Side-chain changes in a nanobody against a TusA family sulfurtransferase

The target, a cyanobacterial-group TusA family sulfurtransferase: MAALARFLGGSLLVADFELDLRGVACPMNFVKTRLFLDKIQEGDLVTVLLDGGEPVESVSESVVQDGHTLESKSEAAEGHFKLSIRKGRF

The starting nanobody: EVQLVESGGGLVQAGGFLRLSCELRGSISSSIFVAWFRQAPGKEREFVAGMIDVGLYREFVKGRFTISRDNAKSTVYLQMSSLKPEDTAIYFCAREKGSGGNINNPEYLYWGRGTQVTVSS

Predicted complex (target, then binder):
Amino acid sequence: MAALARFLGGSLLVADFELDLRGVACPMNFVKTRLFLDKIQEGDLVTVLLDGGEPVESVSESVVQDGHTLESKSEAAEGHFKLSIRKGRF
Amino acid sequence: EVQLVESGGGLVQAGGFLRLSCELRGSISSSIFVAWFRQAPGKEREFVAGMIDVGLYREFVKGRFTISRDNAKSTVYLQMSSLKPEDTAIYFCAREKGSGGNINNPEYLYWGRGTQVTVSS
Repeated sequence: MAALARFLGGSLLVADFELDLRGVACPMNFVKTRLFLDKIQEGDLVTVLLDGGEPVESVSESVVQDGHTLESKSEAAEGHFKLSIRKGRF
Repeated sequence: EVQLVESGGGLVQAGGFLRLSCELRGSISSSIFVAWFRQAPGKEREFVAGMIDVGLYREFVKGRFTISRDNAKSTVYLQMSSLKPEDTAIYFCAREKGSGGNINNPEYLYWGRGTQVTVSS
């Protein structure tokens, strides 16, 4: 267990990921976000790239409803949005 | 029996390019999560990138590595660009054993034997 628990660099340590969903429409953008959040460990951080408007708002609401923490939402210079989502306990 | 066969590793100069291939043999589904991990000397094996139909990447490779999949050839690729000496490692292909697999537990993954990537300065 201990050796396996350190497989992702001591899986208790925070890992960071990026998921680019620009151009992916609702509802598939939050479906894919949920799918990948299921693959990572509690406490990990994923930055999701999304189009502005409904995509960014819908995914923001959905991840909070699923029990994750939205740590930041920012607009990039190119006009897309970045959501930093901390994987919750579940 | 499931087999994962990696190829494409080698020696490359910093700033260079490599494409790793992972042929998936056995029971293959386009919905199976497949990933690349790496292990540098003296370090633990770490996740690099994975996918079902879109890529999930560790931050340290964003913008430099691209994972892709050719289901007709049952092959997953890792296109590596802007390579750095820090990318030197054995790269392993892995896939989940069944639906709902978790990248945090190696027992739930099938593993390839790995392919060496060496990036010289």

The site spanned a target strand, Ala15 to Asp20, and a helix bearing Lys32, Phe36 and Lys39. The binder's CDR2 loop ran along the strand and reached the helix, which CDR1 and CDR3 also touched. Residues are numbered sequentially along each chain, not by an antibody scheme. All structures and binding changes here were computed by a model, not measured. Each mutant was made from the best design so far, called the template.

The first mutant changed glycine 55 to valine in CDR2 and asparagine 104 to threonine in CDR3. Gly55 had grazed target Glu18 and Leu19, while Asn104 lay against target Leu8 and Gln41. From what the model said, the pair likely diminished binding greatly. No reliable pose emerged, and neither change could be singled out.

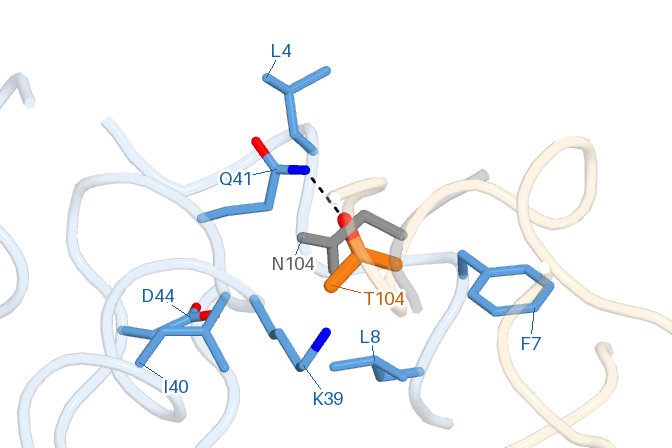
Asparagine 104 to threonine near target Leu8 and Gln41, with the old side chain gray, the new one orange and target residues blue. In every panel, a dashed line is a polar contact in that particular model; the discussion ignores those that don't recur across predictions.

The same two positions were then changed differently, glycine 55 to threonine and asparagine 104 to arginine. This binder performed like the template in the prediction. Thr55 made a backbone hydrogen bond with target Asp20, and Arg104 kept the old contacts while adding a salt bridge to target Asp44. The new bonds brought no net gain, perhaps because exposed polar groups must give up water to pair.

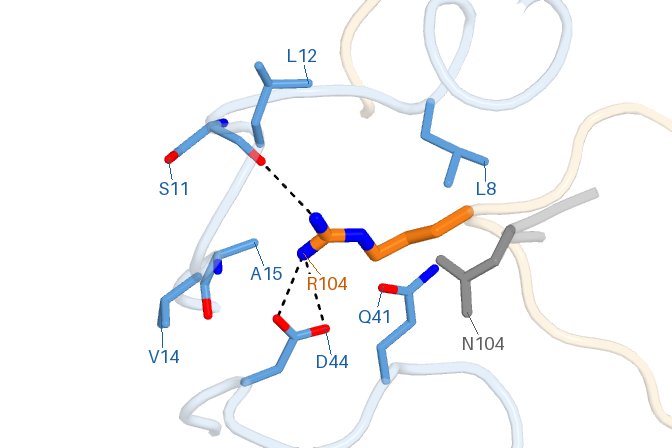
Asparagine 104 to arginine, with target Leu8, Gln41 and Asp44.

Next came proline 106 to arginine, at a CDR3 position that rested on target Phe7. Predicted binding was flat against the template. Arg106 found no stable partner, suggesting that the Phe7 contact mattered little.

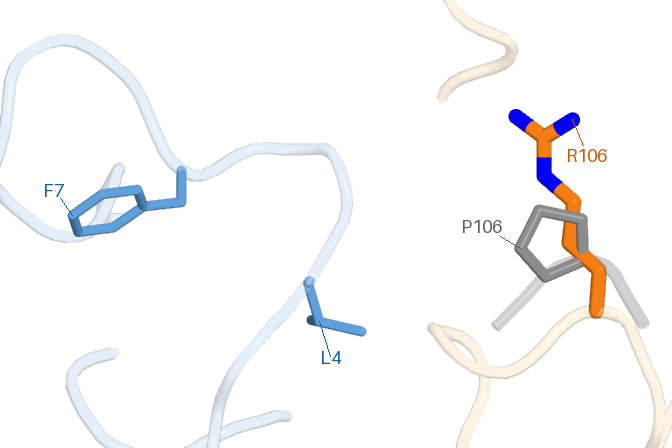
Proline 106 to arginine, with target Leu4 and Phe7.

Leucine 56 to phenylalanine altered a CDR2 residue nestled against target Phe17 and Phe36. The model indicated that this likely diminished binding greatly, and it could not place the binder with confidence. A rigid ring may have been hard to accommodate in this particular template.

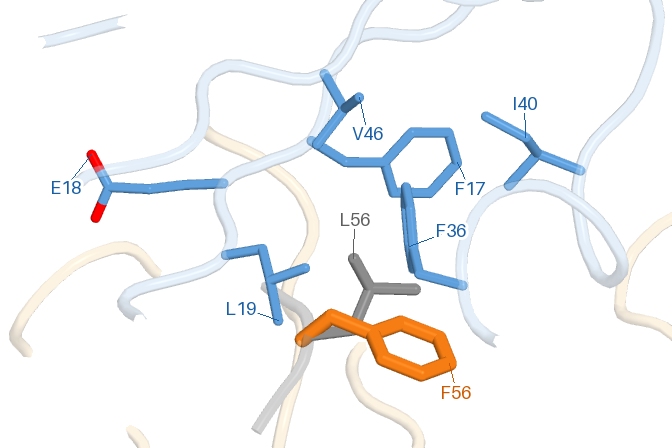
Leucine 56 to phenylalanine, with target Phe17, Leu19 and Phe36.

Leucine 56 to tryptophan put a larger ring at the same Phe17 and Phe36 contact. The mutant was predicted to underperform the template, again with an uncertain pose. It fell less than the phenylalanine mutant, so size alone did not explain the losses.

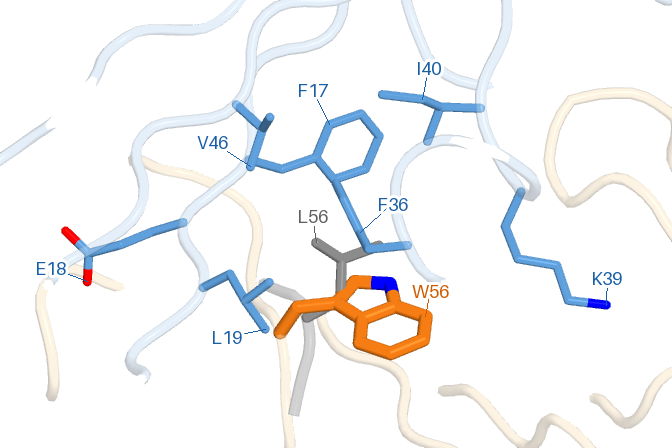
Leucine 56 to tryptophan, with target Phe17, Phe36 and Ile40.

Arginine 58 to tyrosine replaced a CDR2 side chain that lay across target Ala15 and Phe17 and hydrogen-bonded to the backbone of Asp16. Computed binding was far down, with no dependable pose. Arginine combines a flexible, greasy stem with a hydrogen-bonding tip, and tyrosine probably could not do both jobs here.

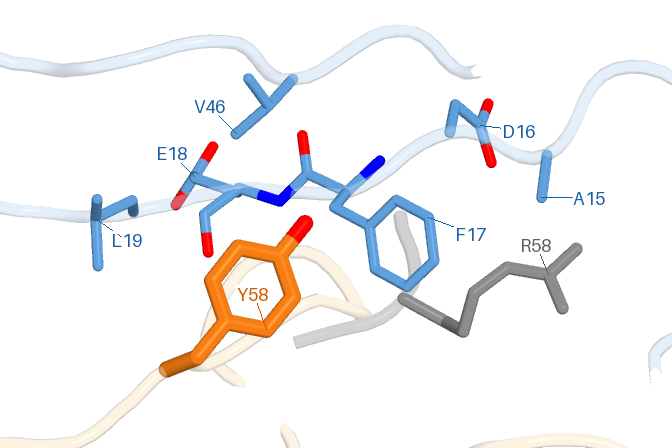
Arginine 58 to tyrosine, laid onto the earlier design's pose, with target Ala15, Asp16 and Phe17.

In CDR1, phenylalanine 33 to tyrosine added a hydroxyl to a ring that touched target Phe36 and Lys39. According to the model, this likely weakened binding severely. The pose was unresolved, but one possibility is that the hydroxyl was crowded or buried without a partner.

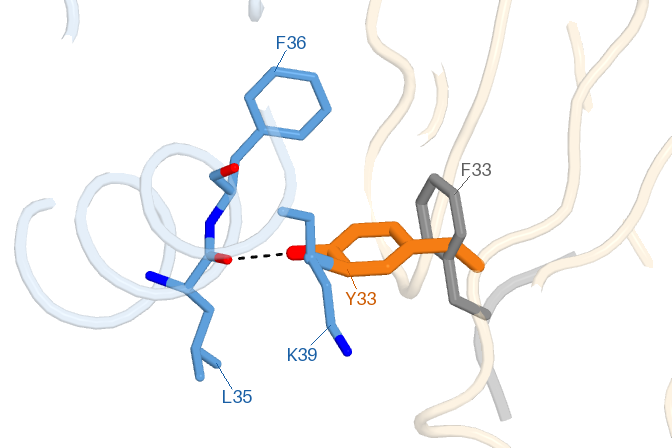
Phenylalanine 33 to tyrosine, with target Leu35, Phe36 and Lys39.

Glutamate 59 to glutamine removed a charge from CDR2. Glu59 had touched target Asp16 and paired with its backbone, while sitting near the like-charged target Glu18. The mutant outperformed the template in the prediction. Gln59 kept the Asp16 contacts, leaned on target Phe17 and hydrogen-bonded to its backbone. The amide probably both relieved repulsion and supplied a hydrogen-bond donor that glutamate lacks. This became the template.

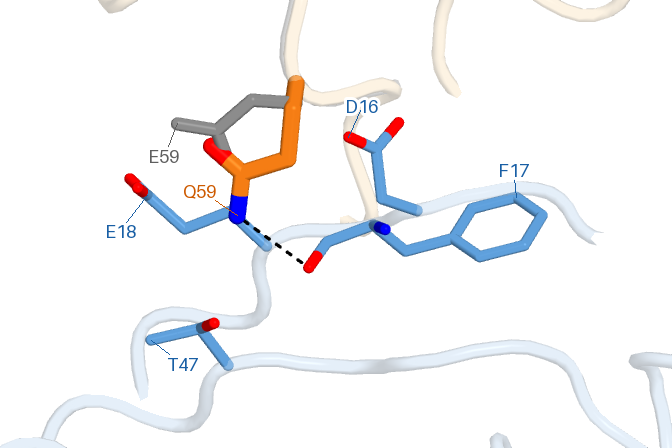
Glutamate 59 to glutamine, with target Asp16, Phe17 and Glu18.

Glycine 55 to glutamate added a side chain where the binder only brushed target Glu18, Leu19 and Asp20. Predicted binding went down. Glu55 gained no contacts, and may merely have brought negative charge toward an acidic strand.

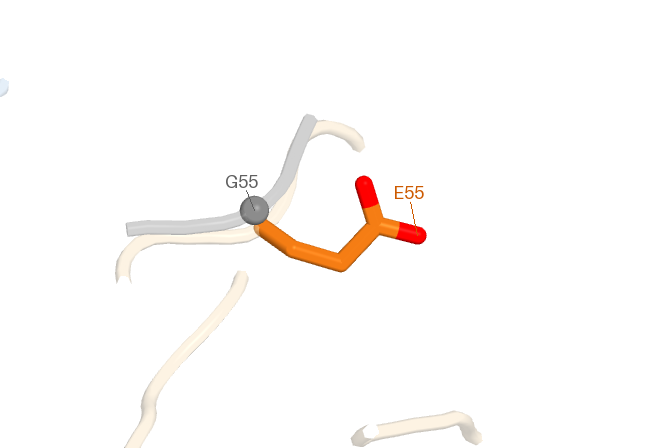
Glycine 55 to glutamate, with no target residue close enough to be drawn.

Phenylalanine 33 to leucine shrank the residue lying on target Phe36 and Lys39. From what the model said, this likely diminished binding. Leu33 reached only Lys39. Binder Val54 also lost target Phe36, and binder Arg58 lost its bond to the Asp16 backbone. With tyrosine also disfavored, the plain phenyl ring seemed to be a close fit that supported its neighbors.

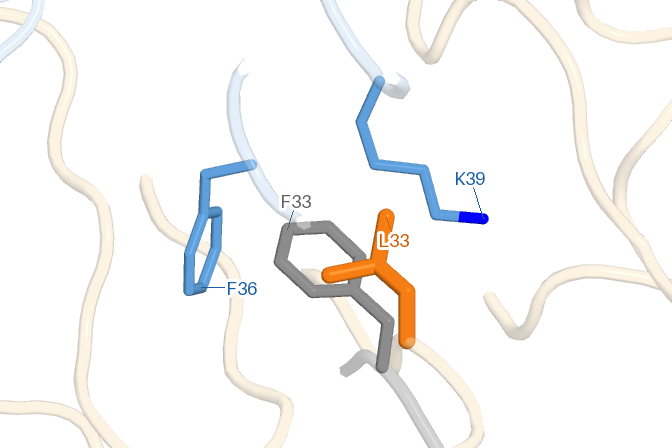
Phenylalanine 33 to leucine, with target Phe36 and Lys39.

Asparagine 104 to tyrosine enlarged a residue that, in this template, touched target Leu4 and Gln41. The binder bearing it was predicted to outperform the template. Tyr104 lay against target Ile40, Gln41 and Asp44 and hydrogen-bonded to Asp44. Elsewhere, binder Asn102 met target Lys39, though binder Ile52 left target Leu35 and binder Lys62 neared the like-charged Lys82. A broad ring with a polar tip plausibly suited this partly greasy, partly acidic patch. The change was carried forward.

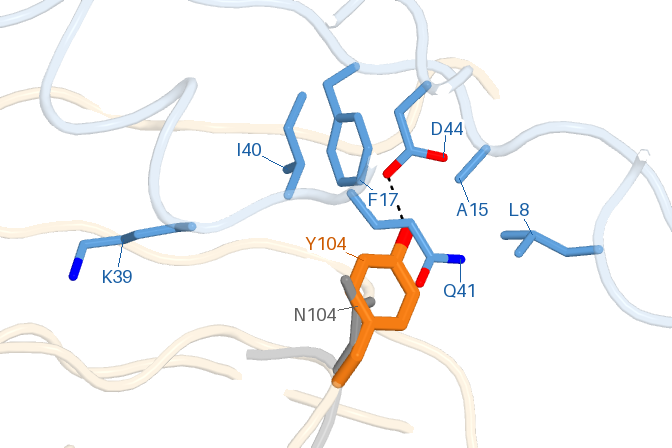
Asparagine 104 to tyrosine, with target Ile40, Gln41 and Asp44.

Glycine 101 to tryptophan was combined with tyrosine 104 to isoleucine. Gly101, also in CDR3, had skimmed target Lys39, while Tyr104 held Ile40, Gln41 and Asp44. Modelled binding fell steeply, and no convincing pose remained. Isoleucine could not supply the hydrogen bond and tryptophan may have crowded the loop, but the effects were inseparable.

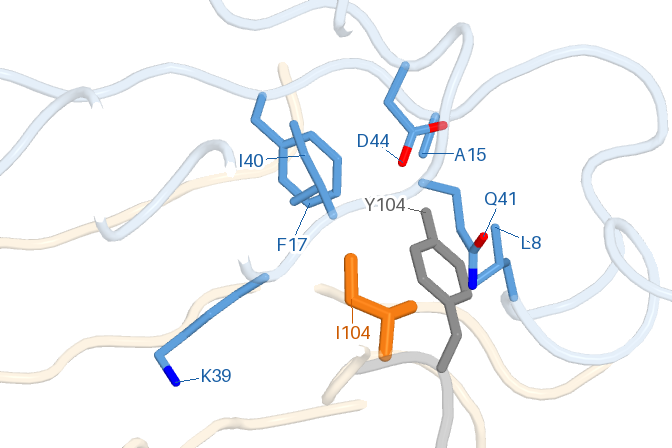
Tyrosine 104 to isoleucine, with target Ile40, Gln41 and Asp44.

Valine 54 to isoleucine added one carbon to a CDR2 residue then touching target Leu21 and Phe36. The model indicated that this likely enhanced binding. Ile54 kept both contacts and reached target Leu19 and Lys32. It apparently filled spare hydrophobic space between strand and helix while preserving valine's branched shape. The mutant became the template.

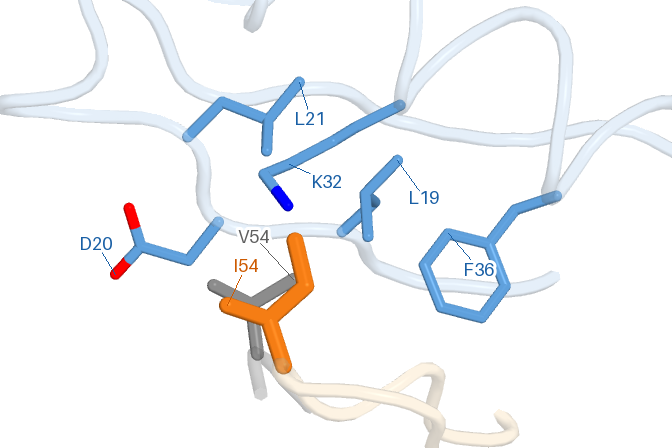
Valine 54 to isoleucine, with target Leu19, Leu21, Lys32 and Phe36.

Phenylalanine 33 to threonine was paired with tyrosine 57 to isoleucine. Phe33 had covered target Phe36 and Lys39, and Tyr57, in CDR2, had made a backbone hydrogen bond with target Glu18. The mutant badly underperformed the template in the prediction and had no trustworthy pose. The loss agreed with the earlier sensitivity of position 33, although Ile57 may have contributed.

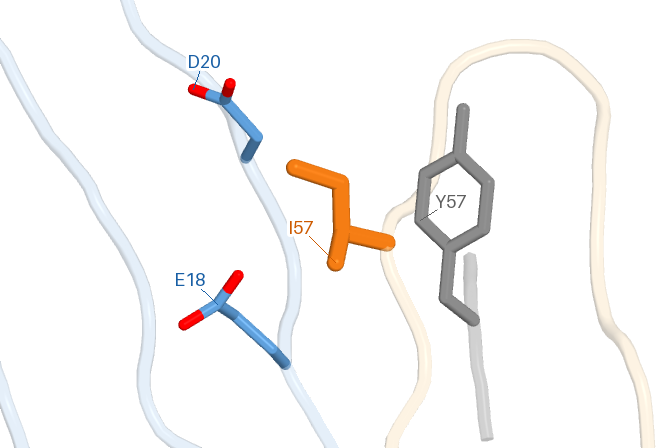
Tyrosine 57 to isoleucine, with target Glu18 and Asp20.

Another mutant joined leucine 56 to phenylalanine with leucine 109 to tryptophan. Leu56 now touched target Phe17, Leu19 and Phe36, whereas Leu109, in CDR3, had no lasting target contact. Predicted binding went up. Phe56 sat against Leu19 and Phe36, and Trp109 stayed off the target. The contacts did not explain why a change so unfavorable earlier now belonged to an improvement. Trp109 or the changes adopted in between may have altered how the loops sat. Both changes were kept, with neither earning separate credit.

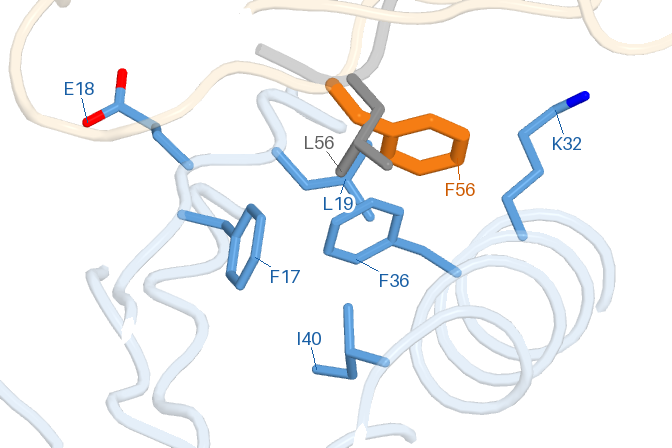
Leucine 56 to phenylalanine, with target Phe17, Leu19 and Phe36.

Glycine 98 to aspartate and serine 99 to threonine altered CDR3 residues that had no firm hold on the target. From what the model said, they likely had no effect on binding. Asp98 remained free and Thr99 only grazed target Lys39, consistent with positions at the margin of the interface.

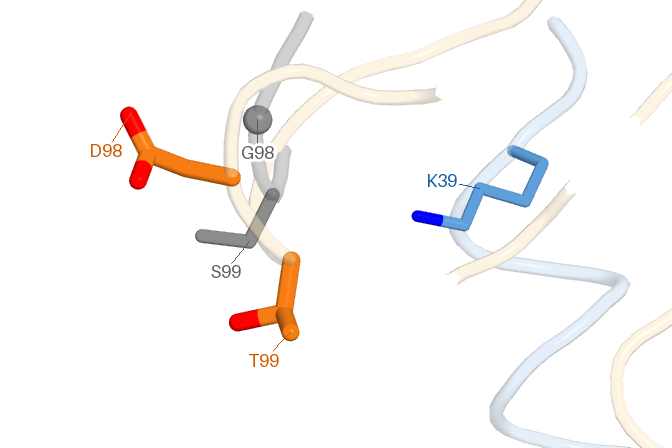
Glycine 98 to aspartate and serine 99 to threonine, with target Lys39.

Tyrosine 57 to tryptophan enlarged the residue whose backbone paired with target Glu18. This binder was predicted to underperform the template by a wide margin. Yet the backbone bond survived, and binder Tyr108 gained a hydrogen bond to target Lys39. The contacts left the drop unexplained, though tyrosine may have helped to shape CDR2.

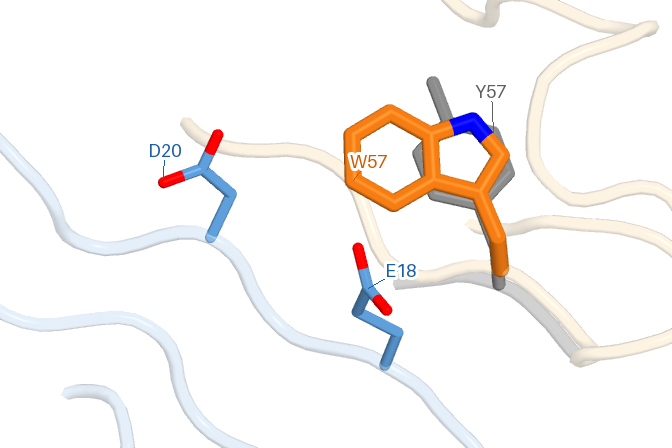
Tyrosine 57 to tryptophan, with target Glu18 and Asp20.

Glutamine 59 to glutamate was combined with tyrosine 104 to arginine. Gln59 had engaged target Asp16 and Phe17, and Tyr104 had engaged Ile40, Gln41 and Asp44. Computed binding was down against the template. Glu59 lost Phe17 and again sat near the like-charged Glu18. Arg104 gave up Ile40 but touched target Ser11, bonded to the Leu13 backbone and formed a salt bridge with Asp44. The binder's framework gained contacts with target Arg6 and Phe7, while its Asn102 left Lys39. The new contacts apparently did not make up for undoing two earlier gains.

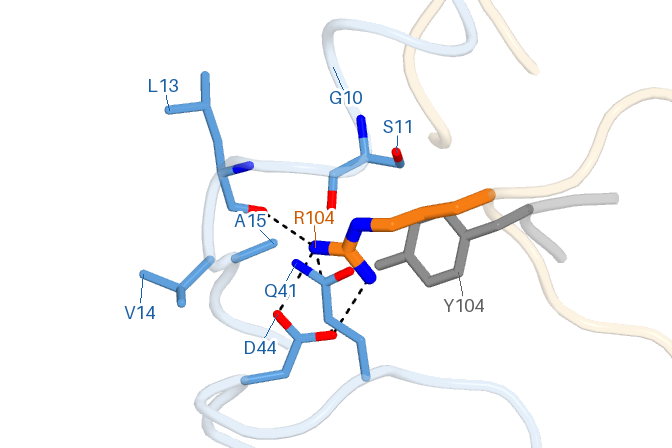
Tyrosine 104 to arginine, with target Ser11, Leu13, Gln41 and Asp44.

The best design carried valine 54 to isoleucine, leucine 56 to phenylalanine, glutamate 59 to glutamine, asparagine 104 to tyrosine and leucine 109 to tryptophan. It was predicted to bind far better than the start, with a confidently modelled interface.

Its sequence was: EVQLVESGGGLVQAGGFLRLSCELRGSISSSIFVAWFRQAPGKEREFVAGMIDIGFYRQFVKGRFTISRDNAKSTVYLQMSSLKPEDTAIYFCAREKGSGGNIYNPEYWYWGRGTQVTVSS

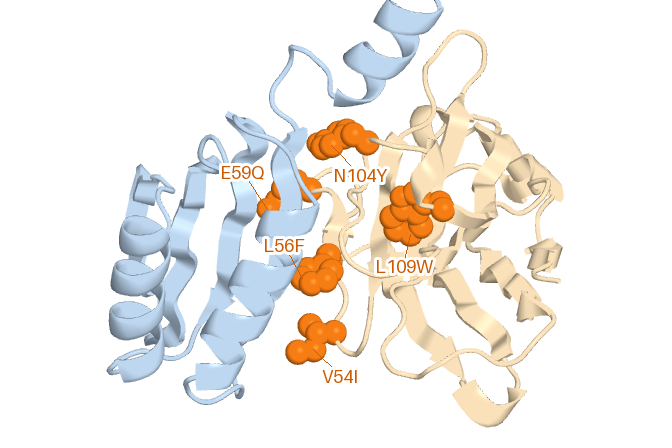
The final complex, with the target pale blue, the binder pale orange and side chains that differ from the start as orange spheres.

The predictions favored a binder whose CDR2 paired with the target's Asp16 to Glu18 backbone, using Tyr57, Arg58 and a neutral Gln59. The hydrophobic surface of target Leu19, Leu21 and Phe36 was best covered by binder Ile54 and Phe56, the latter favored only in the later template alongside Trp109. Along the target helix, binder Phe33 rested on Lys39, while binder Asp53 and Glu96, never varied, formed salt bridges with Lys32 and Lys39. At binder position 104, the favored residue was tyrosine, covering target Ile40 and Gln41 and bonding to Asp44.

The predictions argued against glutamate at binder positions 55 and 59 beside the acidic strand, tryptophan at 56 or 57, tyrosine at 58, and any of the tested replacements for Phe33. Changes at peripheral positions 98, 99 and 106 offered no predicted gain.